# Mutating a nanobody against ThiS

Our target is ThiS, a small sulfur carrier protein from Paenibacillus.

Target sequence: MQQLTINGKFMDIPEEVHTVQHLLEWLQMSNRIVIVEHNEQIVMKTEHVDKRIQHGDKIEIVHFVGGG

Starting nanobody (VHH): QVQLVESGGGLVQPGGSLRLSCAASGSIFSLNQHGWYRQAPGKQRELVAHITIEGTPYYADSVKGRFTISRDNAKNTVYLQMNSLKPEDTAVYYCNELDPELLLAPGTTPEEYESWGQGTQVTVSS

Predicted starting complex, target first:
Amino acid sequence: MQQLTINGKFMDIPEEVHTVQHLLEWLQMSNRIVIVEHNEQIVMKTEHVDKRIQHGDKIEIVHFVGGG
Amino acid sequence: QVQLVESGGGLVQPGGSLRLSCAASGSIFSLNQHGWYRQAPGKQRELVAHITIEGTPYYADSVKGRFTISRDNAKNTVYLQMNSLKPEDTAVYYCNELDPELLLAPGTTPEEYESWGQGTQVTVSS
């Protein structure tokens, strides 16, 4: 069990969620256009699979409804 | 209002099995994520299992290989099959529904993006 801050909200998440890409899959945002900040730094889409997350990290996810 | 009603708890011997059910109403079930949490006396509530809208399951390390989460969208019900139960699994088990859109939206509160059931007691004892 690990805890993150996601968009200012504390969430308990499974320890299998190791990367930004895993987090997006867990939140069901992996097929959407998003901007991710990890500890106040933008994580480019190509970095999602390699950017590791840890207990106590601060994540911001901006979801765009771009196809409307 | 979203309502979640757990059932299937009880007293079981070590090595036994139980199947928990969580019936949901008041939301579009297939558009939300569901999970099972548990809380033992004197301990913090912990995630046991989670299932995404797409059906991808996640488990706490302590239950992998023993527990299986599943859901039936036609019945608006999420399940937890618990096998090879141990005394350490003794807890109140809670069903959870999470709306990821509301989680990510500005200014929402936990009462808006999460819903919880009242819990069902599981006791594993000889």
């Amino acid at each position: 069990m690990q805890q993150l801050t996601i968009n200012g909200k504390f969430m308990d998440i499974p320890e299998e969620v190791h990367t930004v890409q895993h987090l997006l899959e867990w939140l069901q945002m992996s097929n959407r256009i998003v901007i991710v900040e990890h500890n106040e730094q933008i994580v480019m889409k190509t970095e999602h699979v390699d950017k590791r997350i840890q207990h106590g990290d601060k994540i911001e996810i901006v979801h765009f409804v771009g196809g409307g | 209002q979203v309502q979640l009603v757990e059932s299937g708890g009880g007293l079981v011997q070590p090595g036994g099995s139980l199947r928990l059910s969580c019936a949901a109403s008041g939301s579009i079930f297939s558009l939300n994520q569901h999970g099972w949490y548990r809380q033992a006396p004197g301990k913090q509530r912990e995630l046991v299992a989670h299932i995404t809208i797409e059906g991808t399951p996640y488990y706490a390390d302590s239950v992998k290989g023993r527990f299986t989460i599943s859901r039936d969208n036609a019945k608006n019900t999420v399940y937890l099959q618990m096998n090879s139960l141990k005394p350490e699994d003794t807890a109140v088990y809670y069903c959870n529904e999470l709306d990821p859109e509301l989680l990510l939206a500005p200014g929402t509160t936990p009462e808006e993006y999460e819903s919880w059931g009242q819990g069902t007691q599981v006791t594993v004892s000889s």

The site on ThiS spans helix residues E25, W26 and L27, strand residues I6, K9, M11, I61 and H63, and loop residues N7, P14, E16, Q28, M29 and R32. Numbering runs sequentially along each chain and follows no antibody scheme. Each variant mutates the baseline, our best binder so far. All structures and outcomes here are computed predictions, so experiments might tell a different story.

## Y58→D and Y113→T

True or false: these mutations would cost the binder some binding.

Result: True, binding is predicted to weaken. In the baseline, Y58 in CDR2 rests against target P14 and W26, and Y113 in CDR3 against target K9. The variant cannot be placed reliably, perhaps because small polar side chains cover less surface than the rings. We keep both tyrosines.

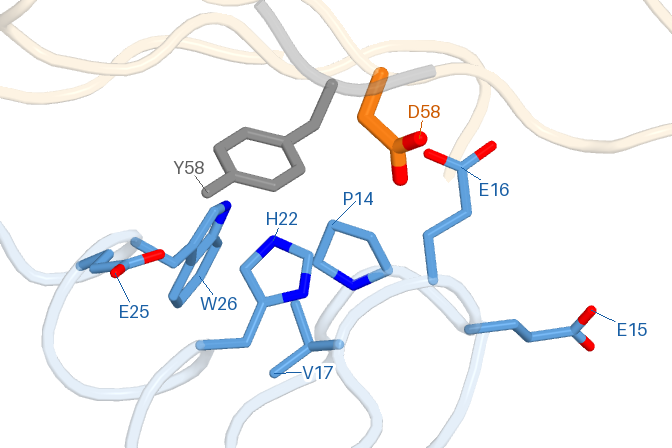
Y58→D near target P14, E16 and W26, with the old side chain gray, the new one orange and target residues blue. Throughout, dashed lines are the polar contacts of just the one model drawn; the description keeps to bonds found in a majority of the models.

## Q33→Y and H50→N

Is the interaction likely to be reinforced by this pair?

Result: No, it is predicted to be undermined. Q33 in CDR1 hydrogen-bonds to the backbone of target W26 and L27, while H50 in CDR2 lies against W26. The replacements may fit this helix less well, but their contacts are uncertain. The baseline stands.

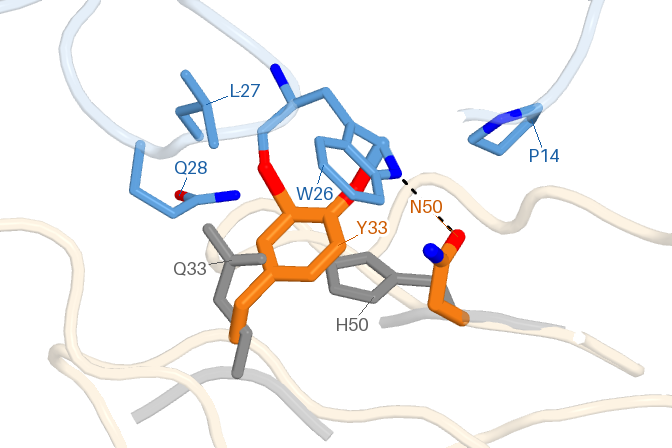
Q33→Y and H50→N beside target W26, L27 and Q28.

## Q33→P, I53→Q, E101→L and L104→I

Gain, loss or no change from these four?

Result: A predicted gain. In CDR3, L101 trades a salt bridge with target R32 for packing against target M29, R32 and H63. I104 keeps the old leucine's contacts and adds packing against target N7.

In CDR1, P33 gives up the glutamine's hydrogen bonds but still touches target Q28. That residue keeps its bond to the CDR2 backbone at position 53 and gains one to the backbone of binder L31. Broader packing may outweigh the lost polar contacts, though no single mutation can take the credit. All four enter the baseline.

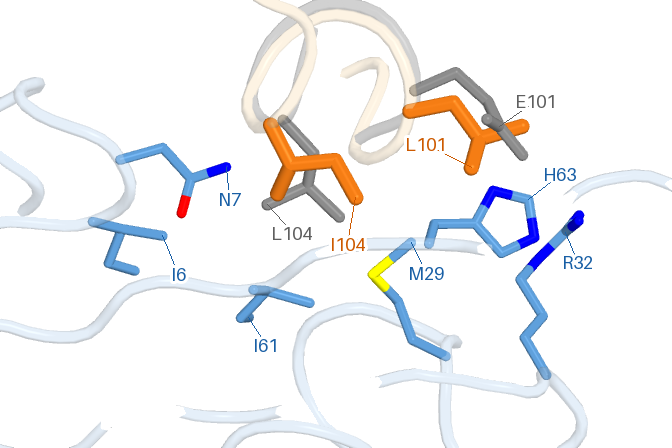
L104→I and E101→L among target N7, M29, R32, I61 and H63.

## T108→V and Y113→F

True or false: removing these two CDR3 hydroxyls would cost some binding.

Result: True, modelled binding falls. Binder T108 hydrogen-bonds to target K9, and binder Y113 lies against the same lysine. Valine's side chain cannot make that bond, a plausible cause, although no dependable structure emerges to check it. The baseline is unchanged.

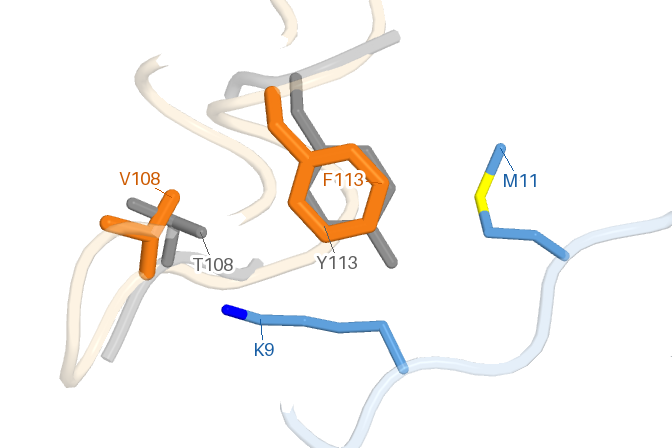
Y113→F and T108→V near target K9 and M11.

## T52→S and Y113→L

Are these substitutions likely to strengthen the interaction?

Result: No, it is predicted to be much weaker. T52 in CDR2 touches target Q28, and Y113 in CDR3 touches target K9. Losing a methyl group and a flat ring could thin both contacts, but the variant's placement is unresolved. Neither is kept.

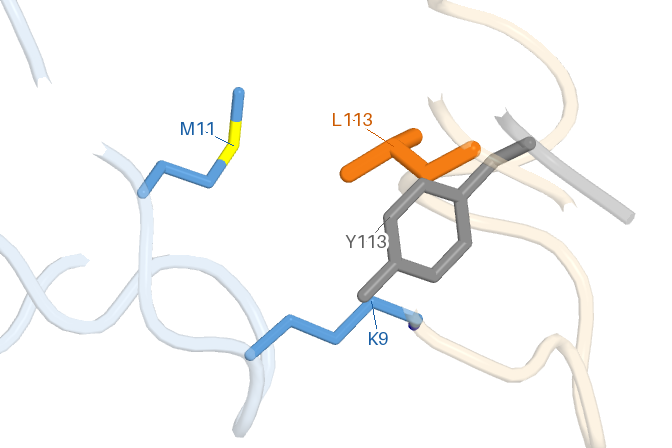
Y113→L beside target K9 and M11.

## N32→Y and Q53→T

Gain, loss or no change from this pair?

Result: Essentially no predicted change. In CDR1, N32 only grazes target Q28, and Y32 finds no steady partner. In CDR2, T53 adds a hydrogen bond to target Q28, but binder L31 and H50 lose theirs to target Q28 and W26, respectively. These effects may cancel, and we keep the baseline.

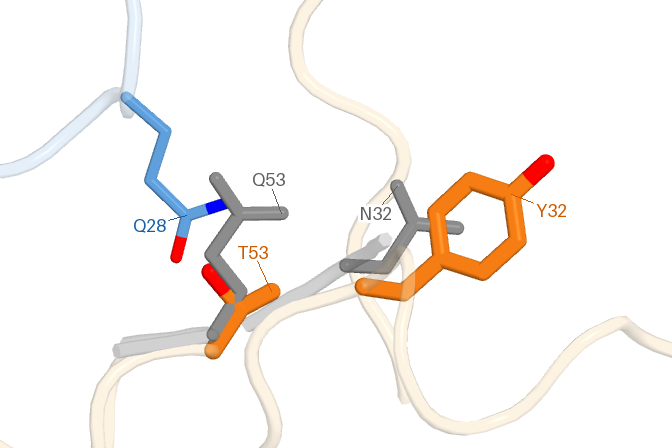
Q53→T and N32→Y around target Q28.

## Y58→W and Y113→F

True or false: these aromatic swaps would cost some binding.

Result: False, the binder is predicted to gain binding. W58 in CDR2 still meets target E16 and W26 and exchanges target P14 for V17, while F113 in CDR3 stays against target K9. Binder H50 now bonds to the backbone of target W26, and binder P100 takes over from L101 against target M29. Binder D61 also nears the like-charged target E16.

The larger indole may cover this patch better, though its effect is not isolated. Both mutations join the baseline. Since F113 is tolerated here, T108→V becomes the likelier cause of that earlier pair's loss.

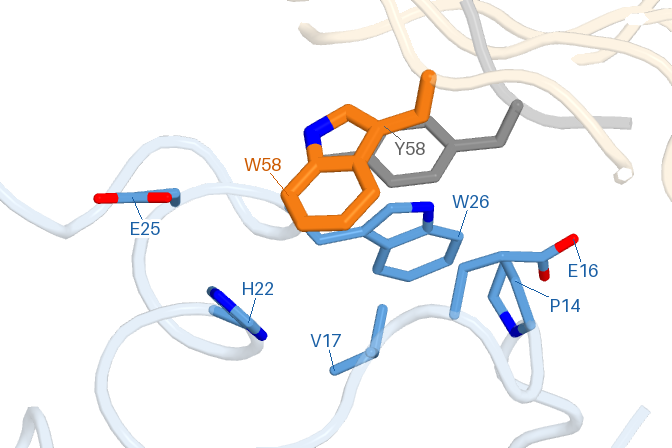
Y58→W among target P14, E16, V17 and W26.

## Y59→S, L103→W, I104→M and A105→G

Is this set likely to reinforce the interaction?

Result: No, it is predicted to be badly undermined. Baseline residues 103 to 105 in CDR3 make backbone hydrogen bonds to target N7 and K9, with L103 nestled against target I6, K9 and M11. Y59 in CDR2 merely brushes target E16. No reliable arrangement emerges; a bulky tryptophan and more flexible neighbours may unsettle CDR3. We carry none forward.

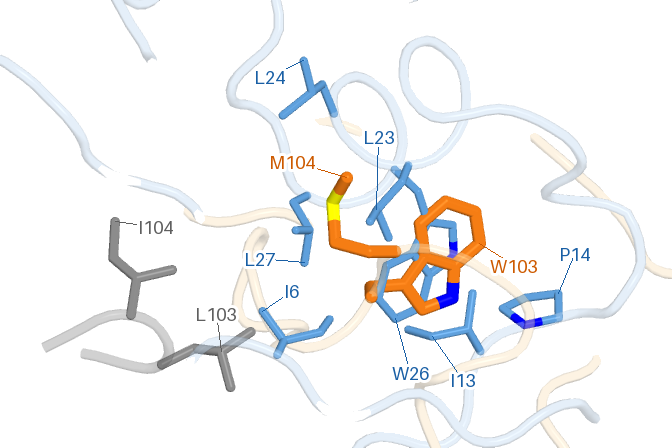
I104→M and L103→W, overlaid on the earlier pose, with target I6, L23, W26 and L27.

## Y59→H and G107→Y

Gain, loss or no change from these two?

Result: A large predicted loss. Y59 in CDR2 hardly reaches target E16, and G107 in CDR3 has no lasting target contact. The variant has no trustworthy placement, and the contacts do not explain the loss. The baseline stays.

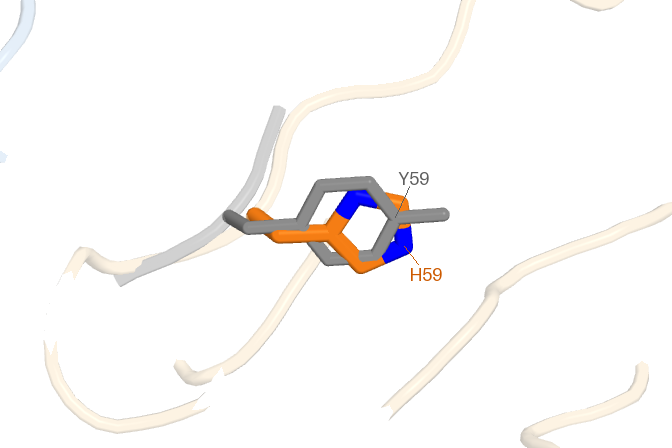
Y59→H, overlaid on the earlier pose, with no target residue close enough to draw.

## Y59→V and L103→I

True or false: this pair would cost some binding.

Result: True, predicted binding drops sharply. Isoleucine branches closer to the backbone than leucine, so it may fit poorly where binder L103 meets target I6, K9 and M11. Yet the new contacts are unknown, and losing the CDR2 tyrosine may matter too. We discard both.

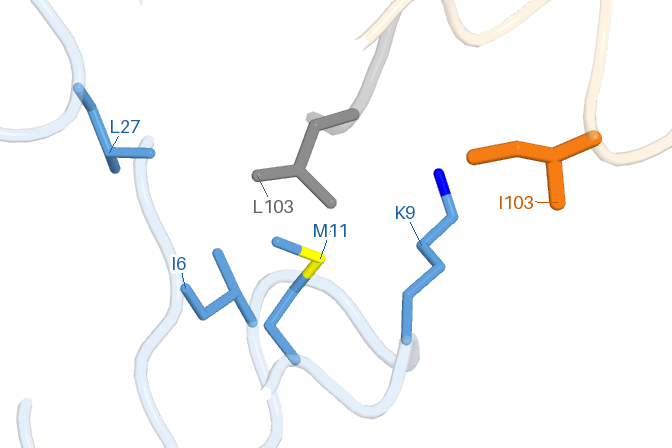
L103→I, overlaid on the earlier pose, near target I6, K9, M11 and L27.

## L103→F, A105→L, G107→S and T108→S

Are these CDR3 mutations likely to tighten the interaction?

Result: No, it is expected to loosen greatly. Binder L103, A105 and T108 all hydrogen-bond to target K9, the first two through the backbone. Larger side chains at 103 and 105 might crowd this stretch, though the modelled complex is too uncertain to show it. The baseline holds.

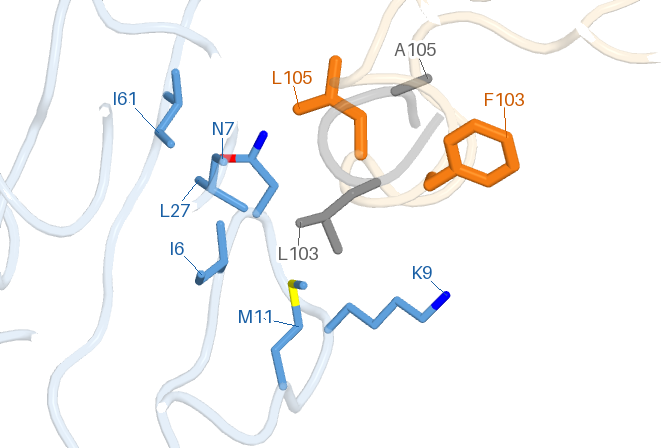
L103→F and A105→L near target I6, N7, K9 and M11.

## P33→Y, W58→F, L103→G and I104→V

Gain, loss or no change from altering all three CDRs this way?

Result: A heavy predicted loss. In the baseline, P33 touches target Q28, W58 covers target W26, and L103 and I104 reach target I6, M11, M29 and I61. Three of these side chains shrink, plausibly removing nonpolar packing, and no clear binding mode remains. None is adopted.

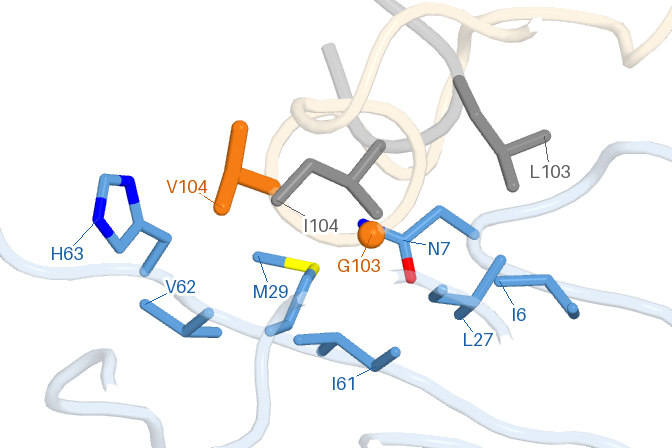
I104→V and L103→G, overlaid on the earlier pose, near target I6, N7, M29 and I61.

## N32→Y and L103→E

True or false: these changes would cost some binding.

Result: True, the predicted cost is large. N32 in CDR1 only skims target Q28, and its tyrosine replacement is tolerated in an earlier pair, so suspicion falls on L103→E in CDR3. A carboxylate probably suits nonpolar target I6 and M11 poorly, even with target K9 nearby, although its position is uncertain. We keep the baseline.

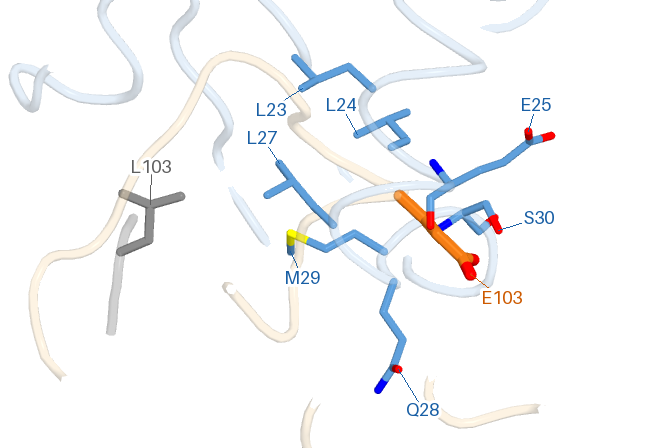
L103→E, overlaid on the earlier pose, with target L24, L27, Q28 and M29.

## L103→I and A105→N

Is this CDR3 pair likely to reinforce the interaction?

Result: No, modelled binding is much weaker. Both original residues make backbone hydrogen bonds to target K9. Reshaping their side chains may disturb that alignment, but without a reliable structure or a single mutation we cannot apportion blame. Neither goes forward.

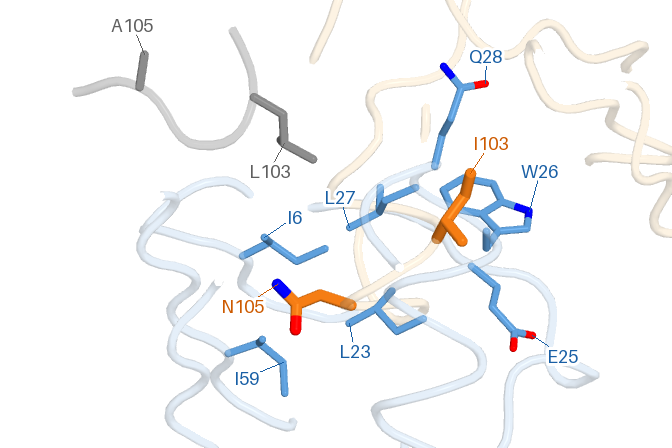
L103→I and A105→N, overlaid on the earlier pose, with target I6, L23, W26 and L27.

## Q53→V, P100→I, I104→L and T108→S

Gain, loss or no change from this combination?

Result: A large computed loss. V53 in CDR2 keeps the backbone bond to target Q28; in CDR3, I100 still meets target L27 and M29, and S108 still bonds to target K9. However, L104 loses packing against target N7 and H63, binder L101 leaves target R32, and binder L103 leaves target I6. A looser CDR3 fit may be responsible. The baseline remains.

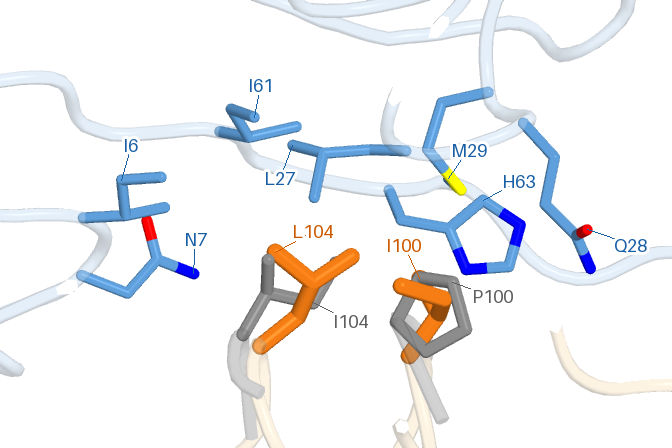
I104→L and P100→I among target N7, L27, M29, I61 and H63.

## T52→I and L98→M

True or false: these two would cost some binding.

Result: False, a large gain is predicted. I52 in CDR2 retains the contact with target Q28, now with a larger, nonpolar side chain. In CDR3, L98 touches target M11, whereas the flexible M98 reaches target L27.

Binder S30 gains a backbone bond to target Q28, and binder P33 adds target L27. Framework L47 shifts from target M1 to W26, while binder W58 releases target E16 and V17. Together the mutations seem to seat the nanobody better around the helix end, and both enter the baseline.

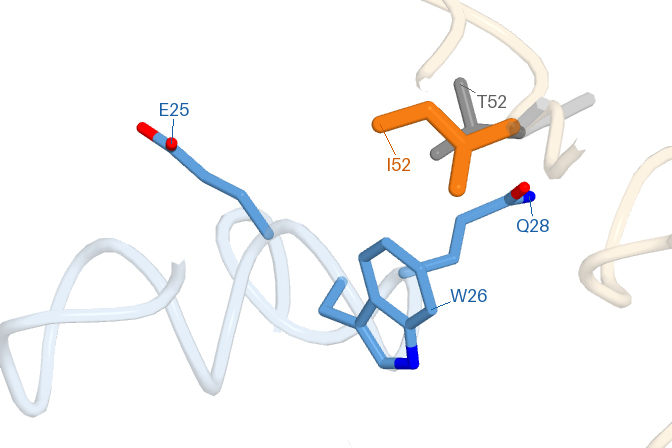
T52→I beside target E25, W26 and Q28.

## Q53→Y and A105→E

Is the interaction likely to be reinforced by these replacements?

Result: No, it is predicted to suffer greatly. Y53 in CDR2 and E105 in CDR3 keep their backbone bonds to target Q28 and K9, respectively, but the glutamate gains no salt bridge. Binder S30 loses its bond to target Q28, which may explain only part of the drop. We keep neither.

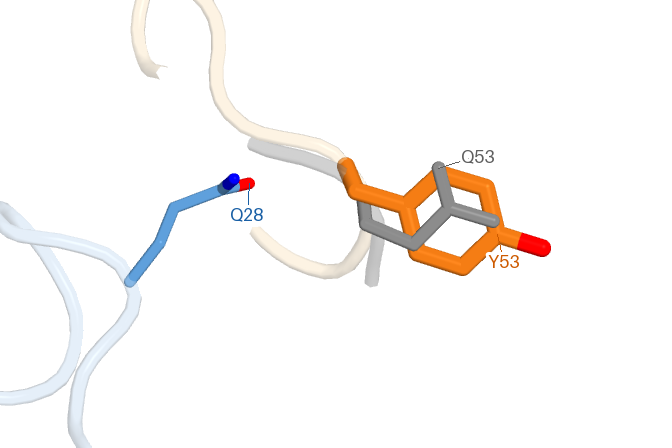
Q53→Y next to target Q28.

## What does ThiS want from a binder?

The best design carries Q33→P, T52→I, I53→Q, Y58→W, L98→M, E101→L, L104→I and Y113→F. Its interface is modelled confidently, and it is predicted to bind far better than the start.

Final sequence: QVQLVESGGGLVQPGGSLRLSCAASGSIFSLNPHGWYRQAPGKQRELVAHIIQEGTPWYADSVKGRFTISRDNAKNTVYLQMNSLKPEDTAVYYCNEMDPLLLIAPGTTPEEFESWGQGTQVTVSS

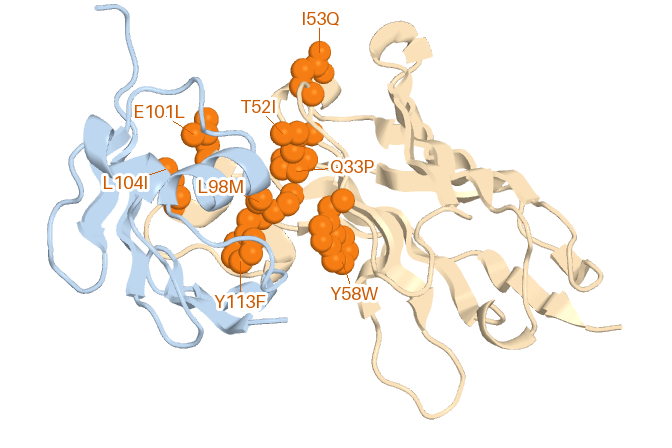
The final complex, with ThiS pale blue, the binder pale orange and side chains that differ from the start as orange spheres.

The predictions favor a nonpolar CDR3 whose backbone bonds to target N7 and K9. Binder L103 covers target I6, M11 and L27, I104 meets target M29, I61 and H63, and L101 lies against target R32 and H63. Beside target K9, they favor a hydroxyl at binder position 108 and an aromatic ring at 113.

Around target W26, L27 and Q28, the favored binder packs with P33, H50, I52, W58 and M98, while its backbone at 30, 31 and 53 holds target Q28.

Above all, the predictions argue against replacing binder L103: every variant that does so fares far worse, though each carries other mutations too. With the same caveat, they discourage changing binder Y59, A105, G107 or T108, or giving up the rings at 58 and 113.